The target is mitochondrial elongation factor Ts from Marasmiineae fungi, a nucleotide exchange factor in protein synthesis. Its site combines an arginine-bearing helix, neighboring strands and a long loop with hydrophobic side chains and exposed backbone.

Target sequence: MFKFPRSPALALESLRFYSTSKPKTTVQLVSELRKLTNAPMIKARQALTETNNDFDAALKWLQEDLLASGAAKAEKIKNRQASEGLISINVDNGSATTQKAAIVELNCESDFVSRTGEFVRLAADIAQTVSNIPKPVSGGAFSEVDLATLLESPLVSTHKSGATVQSSITDLIARIGENITLRRAALLSPPASPGFRVASYLHNSIPNFTSLGRIGTIALLSYRSPRLADLLKEDAFLMDAEKLERAICRQIVGCNAHSVRDVEADEETVLYKQQFALLGGEQSGLPVRRVMDEWQKQRGLDGFEVEEFLRWEVGQSSR

The starting design is a 64-residue minibinder: MFDDEFDPERWARRFEKLMKIAVDLYGRGAFTLRQAKRALDIFLEEVREELEEYLRRRRRRRRR

Here is the predicted structure of the unmutated complex.
Amino acid sequence: MFKFPRSPALALESLRFYSTSKPKTTVQLVSELRKLTNAPMIKARQALTETNNDFDAALKWLQEDLLASGAAKAEKIKNRQASEGLISINVDNGSATTQKAAIVELNCESDFVSRTGEFVRLAADIAQTVSNIPKPVSGGAFSEVDLATLLESPLVSTHKSGATVQSSITDLIARIGENITLRRAALLSPPASPGFRVASYLHNSIPNFTSLGRIGTIALLSYRSPRLADLLKEDAFLMDAEKLERAICRQIVGCNAHSVRDVEADEETVLYKQQFALLGGEQSGLPVRRVMDEWQKQRGLDGFEVEEFLRWEVGQSSR
Amino acid sequence: MFDDEFDPERWARRFEKLMKIAVDLYGRGAFTLRQAKRALDIFLEEVREELEEYLRRRRRRRRR
Repeated sequence: MFKFPRSPALALESLRFYSTSKPKTTVQLVSELRKLTNAPMIKARQALTETNNDFDAALKWLQEDLLASGAAKAEKIKNRQASEGLISINVDNGSATTQKAAIVELNCESDFVSRTGEFVRLAADIAQTVSNIPKPVSGGAFSEVDLATLLESPLVSTHKSGATVQSSITDLIARIGENITLRRAALLSPPASPGFRVASYLHNSIPNFTSLGRIGTIALLSYRSPRLADLLKEDAFLMDAEKLERAICRQIVGCNAHSVRDVEADEETVLYKQQFALLGGEQSGLPVRRVMDEWQKQRGLDGFEVEEFLRWEVGQSSR
Repeated sequence: MFDDEFDPERWARRFEKLMKIAVDLYGRGAFTLRQAKRALDIFLEEVREELEEYLRRRRRRRRR
């Protein structure tokens, strides 16, 4: 079928149109490789040269080369200072008696990177990975996570499969061109008894984005009552408890609490002695312990305590 | 006007108490200016959350 040609020179061009499987030019193959890989033109040409213009082999070659180049790029960057970043918290919402919490600090070099979706997702995935770590057989409810072990762990993620925490960090360094470091991680695993509850709060610098946080807390609370099993089944009690627990965590973050009850610390940094400034309701401004005592009394509890908390801020010199 | 579920006067009283506490802590050197601003930002975040919940409930009532 020759509805294309109008002259002998156009007949040659018509043969190209007539053949639906005609060979693609090197320029076309480079363009296709670049669309699939986002690689530089020089690398796409090299891939074709190295594979004798075999597109499938060139694609594989290019993907392997970009991965190797990414790792080399990350290696050059990995020692640069990174003091920006996010605090990421994951709370496993099991039963009222089986909650766990993870807190992670992931650092980067610039505040801009800390706000990107890729960085936010990685920080969240690492916190979820920490939440899956089995409780240590010894120690208290709070445990520091060994970073070397965590970095080698499979990343728990809905967006990636087959990656470790370390390889995910390395890949992100290569794509963004800033150093990214996992600075610290901790796990809160309450005792097995039913009266312990986990609370957390992550303060965002952008009000409509709950995924950004430069400061946060995880806290362990305890409740004692002869009717505890019944109270933990009552939605009204749980809702009231969650509201106060969140207000306590807001207070820890917003009013710079360093300890629950340290008698030797400055009173302004001792949670129980602080004026409860970030409380909902009429009791705002009373000492935190006093508010908790009244809340406990109104509900007939035998005990109500903040046992301990961690308060982490990005760039905090805790080392 | 707002109904009993979202009372601007209650929030105004809370804000006044928070401001007095923050100014006192700043004046005593217990708060930096950044820490005072953080407490106010956290308060405003709580106000926004409650207002959004109130408006969401109000829209449901109007549609029913």

Every structure here, and every gain, loss or lack of change, is computed rather than measured.

Binder helix 1 lies along the target loop from Glu268 to Ser284. Helix 2 crosses target Tyr201, His203 and Arg250 and reaches Glu313. Each step makes substitutions in the template, meaning the best design so far, and is judged against it.

Step 1, R14W/R48D, is predicted to be very harmful. Binder Arg14 hydrogen-bonds to the backbone of target Leu279 and rests on Gly280, whereas tryptophan bonds to the Leu278 backbone and leans on Leu279. Binder Leu18 and Ile42 lose their packing against target Leu278, and binder Arg34 loses its salt bridge to target Glu313, so the bulky ring may disturb the fit. Position 48 has little contact in either form, but its charge reversal could also contribute.

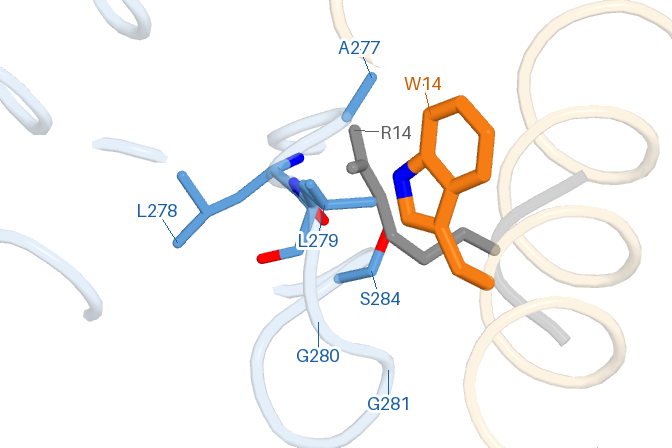
R14W beside target Leu278, Leu279 and Gly280, with the old side chain gray, the new one orange and target residues blue. Only one of the repeated predictions is pictured each time, with dashes for its possible hydrogen bonds; some don't hold up in repeat predictions, and the text doesn't count them.

Step 2, R14N/L18F, is favored by the calculation and becomes the template. Binder Asn14 stays against target Gly280, and its hydrogen bond goes to the Gly281 backbone. Phe18 covers target Ala277 and Leu278 as leucine did, perhaps more fully with its broad ring. Binder Phe43 also gains contact with target Leu278. This step alone cannot separate the two substitutions.

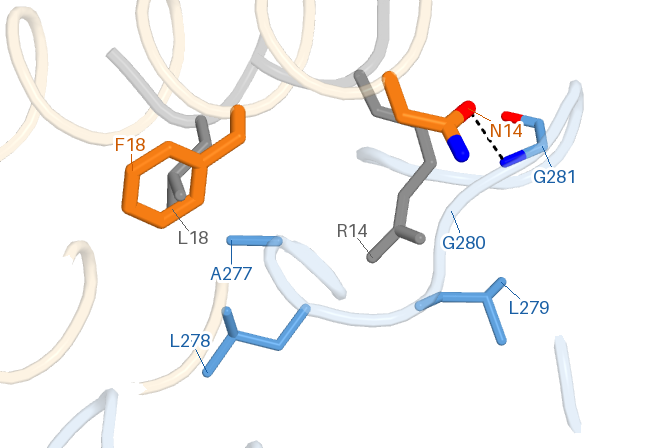
R14N/L18F along target residues Ala277 to Gly281.

Step 3, F2W/I42E, is predicted to be severely damaging, and the binder can no longer be placed reliably. In the template, binder Phe2 only grazes target Lys243, while Ile42 nestles among target Tyr201, His203, Arg250, Val253 and Leu278. The cost of burying a carboxylate there is the likelier cause.

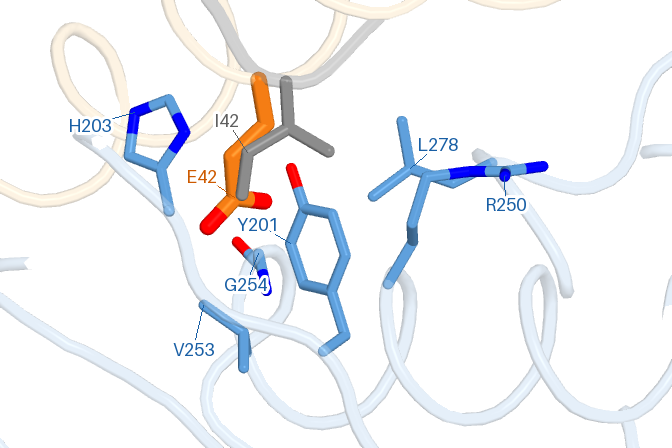
I42E laid onto the template's pose, among target Tyr201, His203, Arg250, Val253 and Leu278.

In step 4, F2L/E49M is predicted to be harmless but brings no gain, so the template stays. Binder Leu2 has no lasting target contact, and Met49 merely brushes target Arg246, where glutamate formed a salt bridge. Both that bridge and the ring at position 2 appear dispensable.

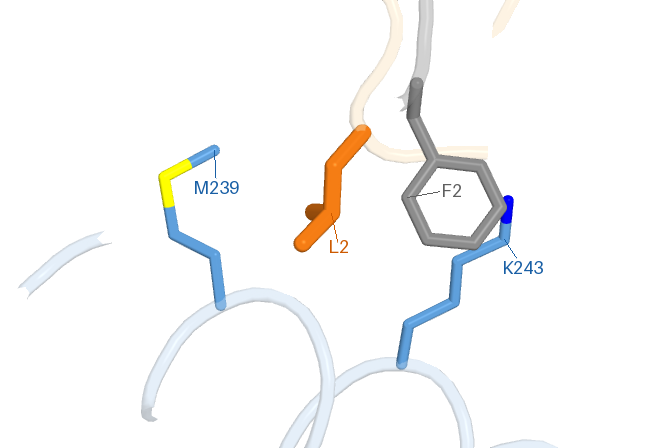
F2L near target Met239 and Lys243, with the old binder laid onto the new pose.

Step 5, K17R/R38E, is expected to give a weaker binder. Binder Arg17 keeps lysine's hydrogen bond to the backbone of target Gly281, but not the one to Glu282. Binder Arg38 lies against target Ile215 and pairs with Glu313, despite the nearby positive charge of Arg311. Glutamate gives up the pairing and most of the packing, which plausibly accounts for part of the decline.

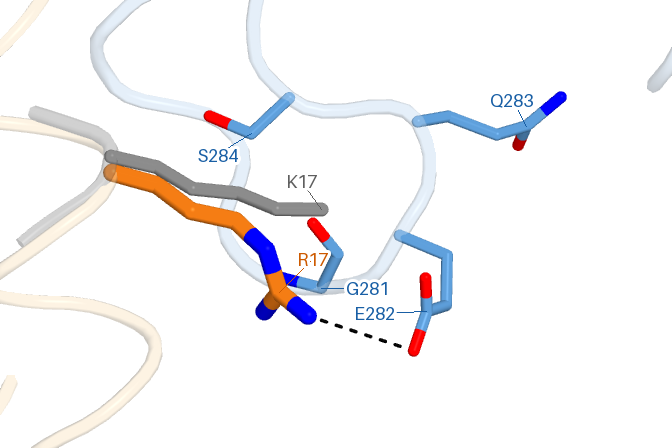
K17R beside target Gly281, Glu282 and Ser284.

The calculation disfavors step 6, F31Y/Q35M. Binder Tyr31 keeps phenylalanine's contact with target Cys255 and adds a hydrogen bond to its backbone. Met35 settles against target Asn256, which glutamine only skimmed. These added contacts do not explain the loss.

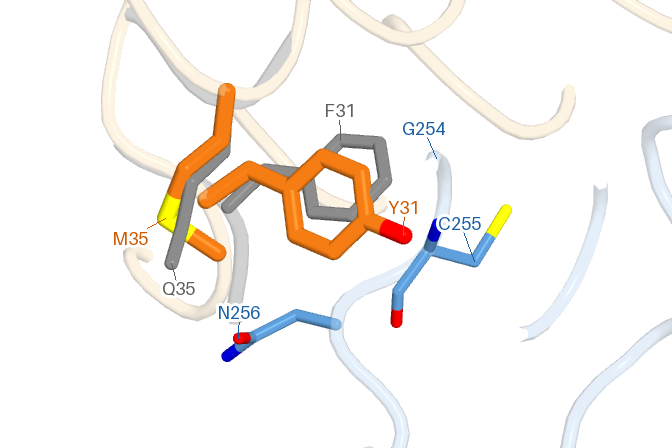
F31Y/Q35M with target Gly254, Cys255 and Asn256.

Step 7, I42V/E46A, is predicted to be tolerated, without displacing the template. Binder Val42 occupies much the same pocket as isoleucine, touching target Gly254 in place of Val253. Ala46 still meets target Arg250 but lacks glutamate's salt bridges to Arg246 and Arg250. Binder Glu49 picks up a bridge to the latter, which may compensate.

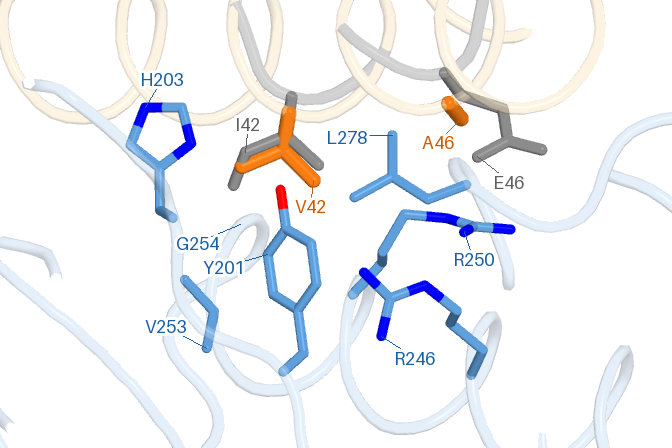
I42V/E46A with target Tyr201, His203, Arg246, Arg250 and Leu278.

Step 8, A39F/E45D, is predicted to be harmful. Binder Ala39 hardly reaches the target, while phenylalanine presses against target Gly254, Cys255 and Ala277. Asp45, a carbon shorter than glutamate, loses the hydrogen bonds to target Tyr201 and His203. Either those missing bonds or crowding by the new ring could be responsible.

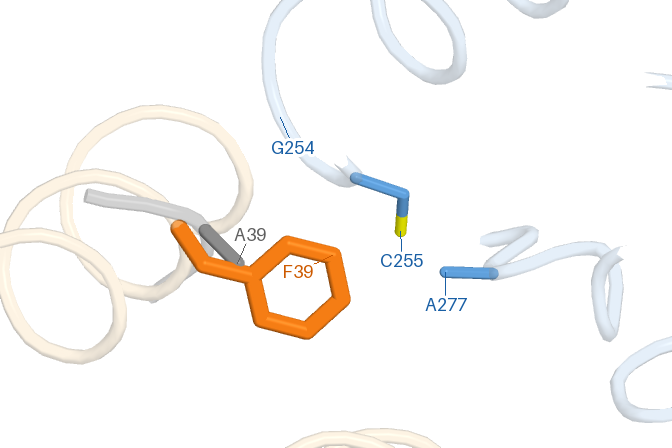
A39F against target Gly254, Cys255 and Ala277.

A much weaker binder is expected from step 9, I21L/R38Q. Binder Leu21 contacts target Gln275 and Ala277, as isoleucine does. Gln38 loses the salt bridge to target Glu313 and scarcely reaches Ile215. Together with step 5, this suggests that the length and charge of Arg38 matter, although neither step changes it alone.

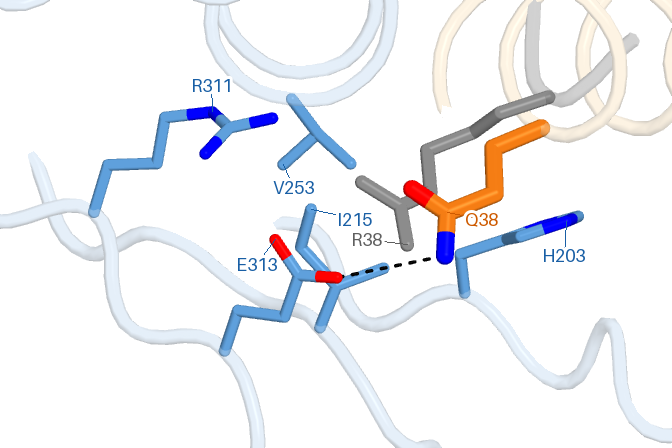
R38Q near target His203, Ile215, Arg311 and Glu313.

Step 10, F31I/I42Y, is strongly disfavored by the calculation, which finds no dependable binding position. Tyrosine is probably too large for the space that binder Ile42 fills between target Tyr201, His203 and Leu278. Removing the binder's Phe31 ring from target Cys255 may add to the cost.

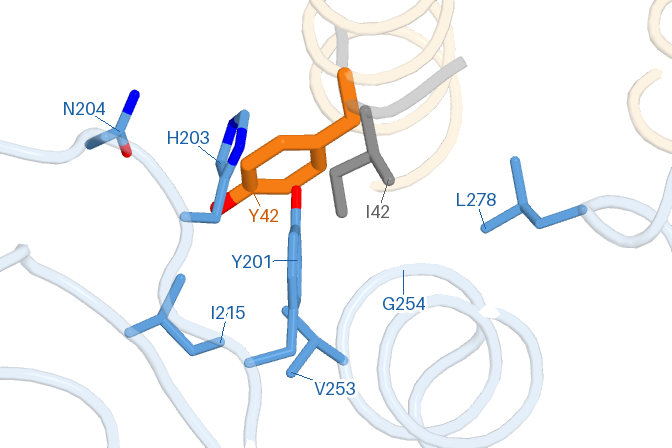
I42Y laid onto the template's pose, among target Tyr201, His203, Val253 and Leu278.

In step 11, F43V/E46R is predicted to be highly damaging. Binder Arg46 puts a positive charge beside target Arg250, where glutamate made a salt bridge, and Val43 touches target Leu279 instead of Leu278. The binder shifts, and its Lys17 loses its hydrogen bonds to the target loop. Charge repulsion and reduced hydrophobic cover are both plausible causes.

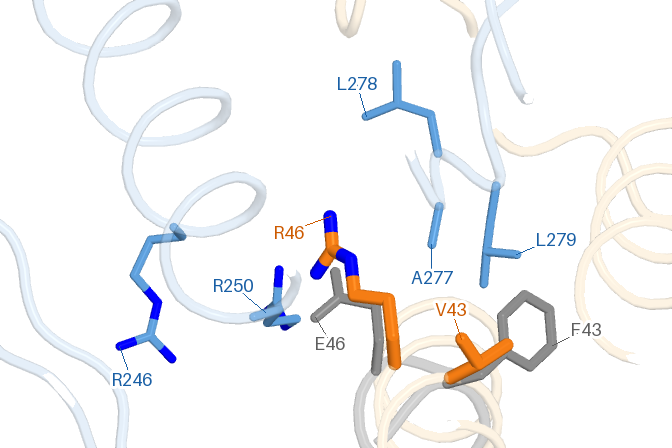
F43V/E46R with target Arg246, Arg250, Leu278 and Leu279.

Step 12, I42S/E46D, is expected to bind far more weakly. The binder adopts a different pose, in which Ser42 hydrogen-bonds to target Arg115 and Asp46 forms a salt bridge with the same arginine. Small, polar serine probably cannot hold the original pocket, though the shorter acid at position 46 may share the blame.

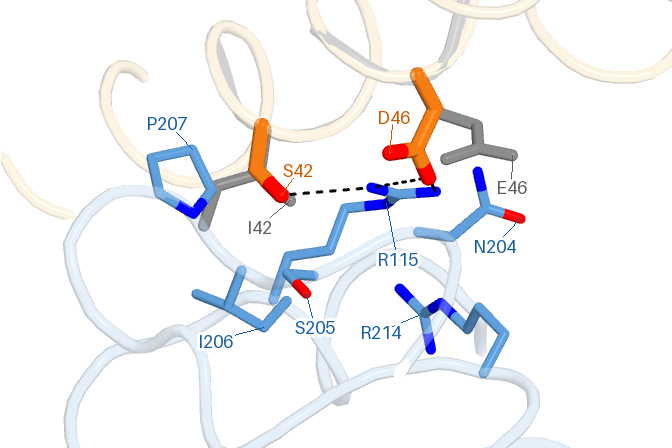
I42S/E46D near target Arg115, Asn204 and Pro207, with the old binder laid onto the new pose.

Step 13, N14R/I42V, is predicted to be neutral and is not carried forward. Binder Arg14 rests on target Gly280 without asparagine's bond to Gly281, and Val42 again sits in the pocket by target Tyr201 and His203. Since restoring arginine seems to cost little, Phe18 is the likelier source of the gain in step 2.

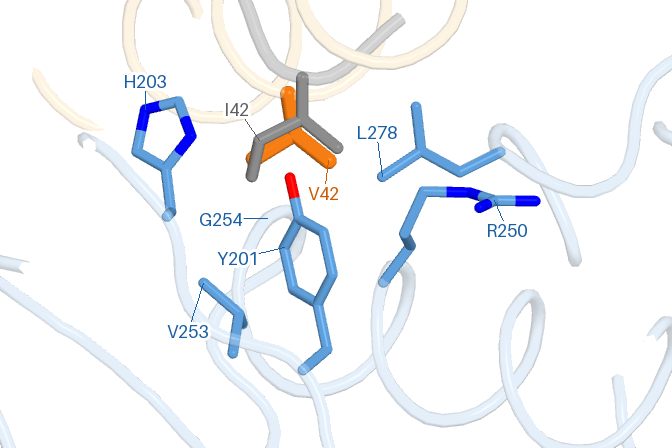
I42V among target Tyr201, His203, Arg250, Gly254 and Leu278.

Step 14, F2M/E46I, is predicted to be advantageous and becomes the template. Binder Ile46 gives up glutamate's salt bridges and lies against both target Arg250 and Leu278, apparently extending the hydrophobic patch around binder Ile42. On helix 1, Arg10 and Asn14 now hydrogen-bond to the backbone of target Gly280 and Trp11 rests against it, while the bonds to target Gly281 are lost. Met2 makes no persistent contact, so Ile46 is the more probable contributor, though it is not tested alone.

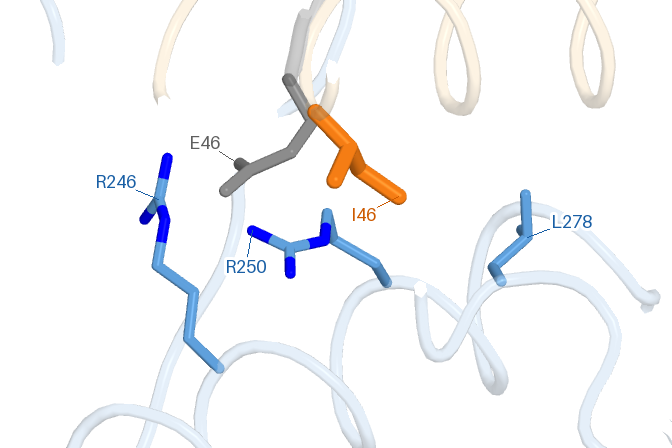
E46I with target Arg246, Arg250 and Leu278.

The best design overall carries F2M/R14N/L18F/E46I and is expected to be a much stronger binder than the starting design: MMDDEFDPERWARNFEKFMKIAVDLYGRGAFTLRQAKRALDIFLEIVREELEEYLRRRRRRRRR

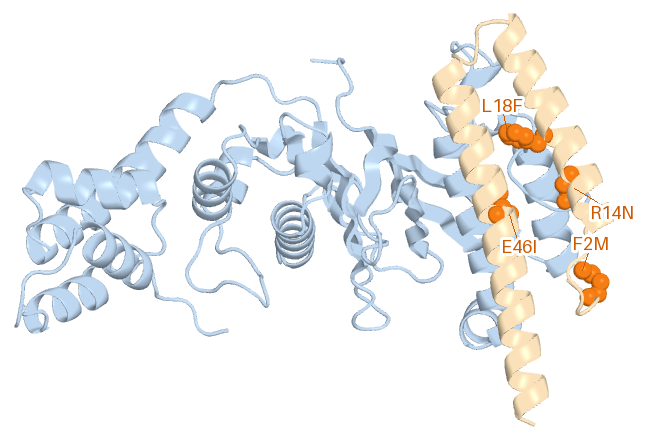
The whole final complex, with the target pale blue, the binder pale orange and side chains that differ from the start as orange spheres.

The predictions favor a binder with a hydrophobic center around target Leu278. Binder position 42 suits a medium-sized branched side chain, isoleucine or valine, supported by phenylalanines at 18 and 43 and isoleucine at 46. Around this center, the favored designs keep long, charged side chains: Arg38 to pair with target Glu313, and Glu45 to reach target Tyr201. Helix 1 supplies hydrogen-bond donors at 10, 14 and 17 for the target backbone from Gly280 to Glu282, while binder positions 2 and 49 appear more permissive.

Because the substitutions come in pairs, these individual preferences are inferences. On that basis, the predictions argue against a charged, small polar or aromatic residue at binder position 42, a positive charge at 46, and shorter side chains at 38 or 45. They also give no support to added bulk at 31 or 39, even where it creates new contacts.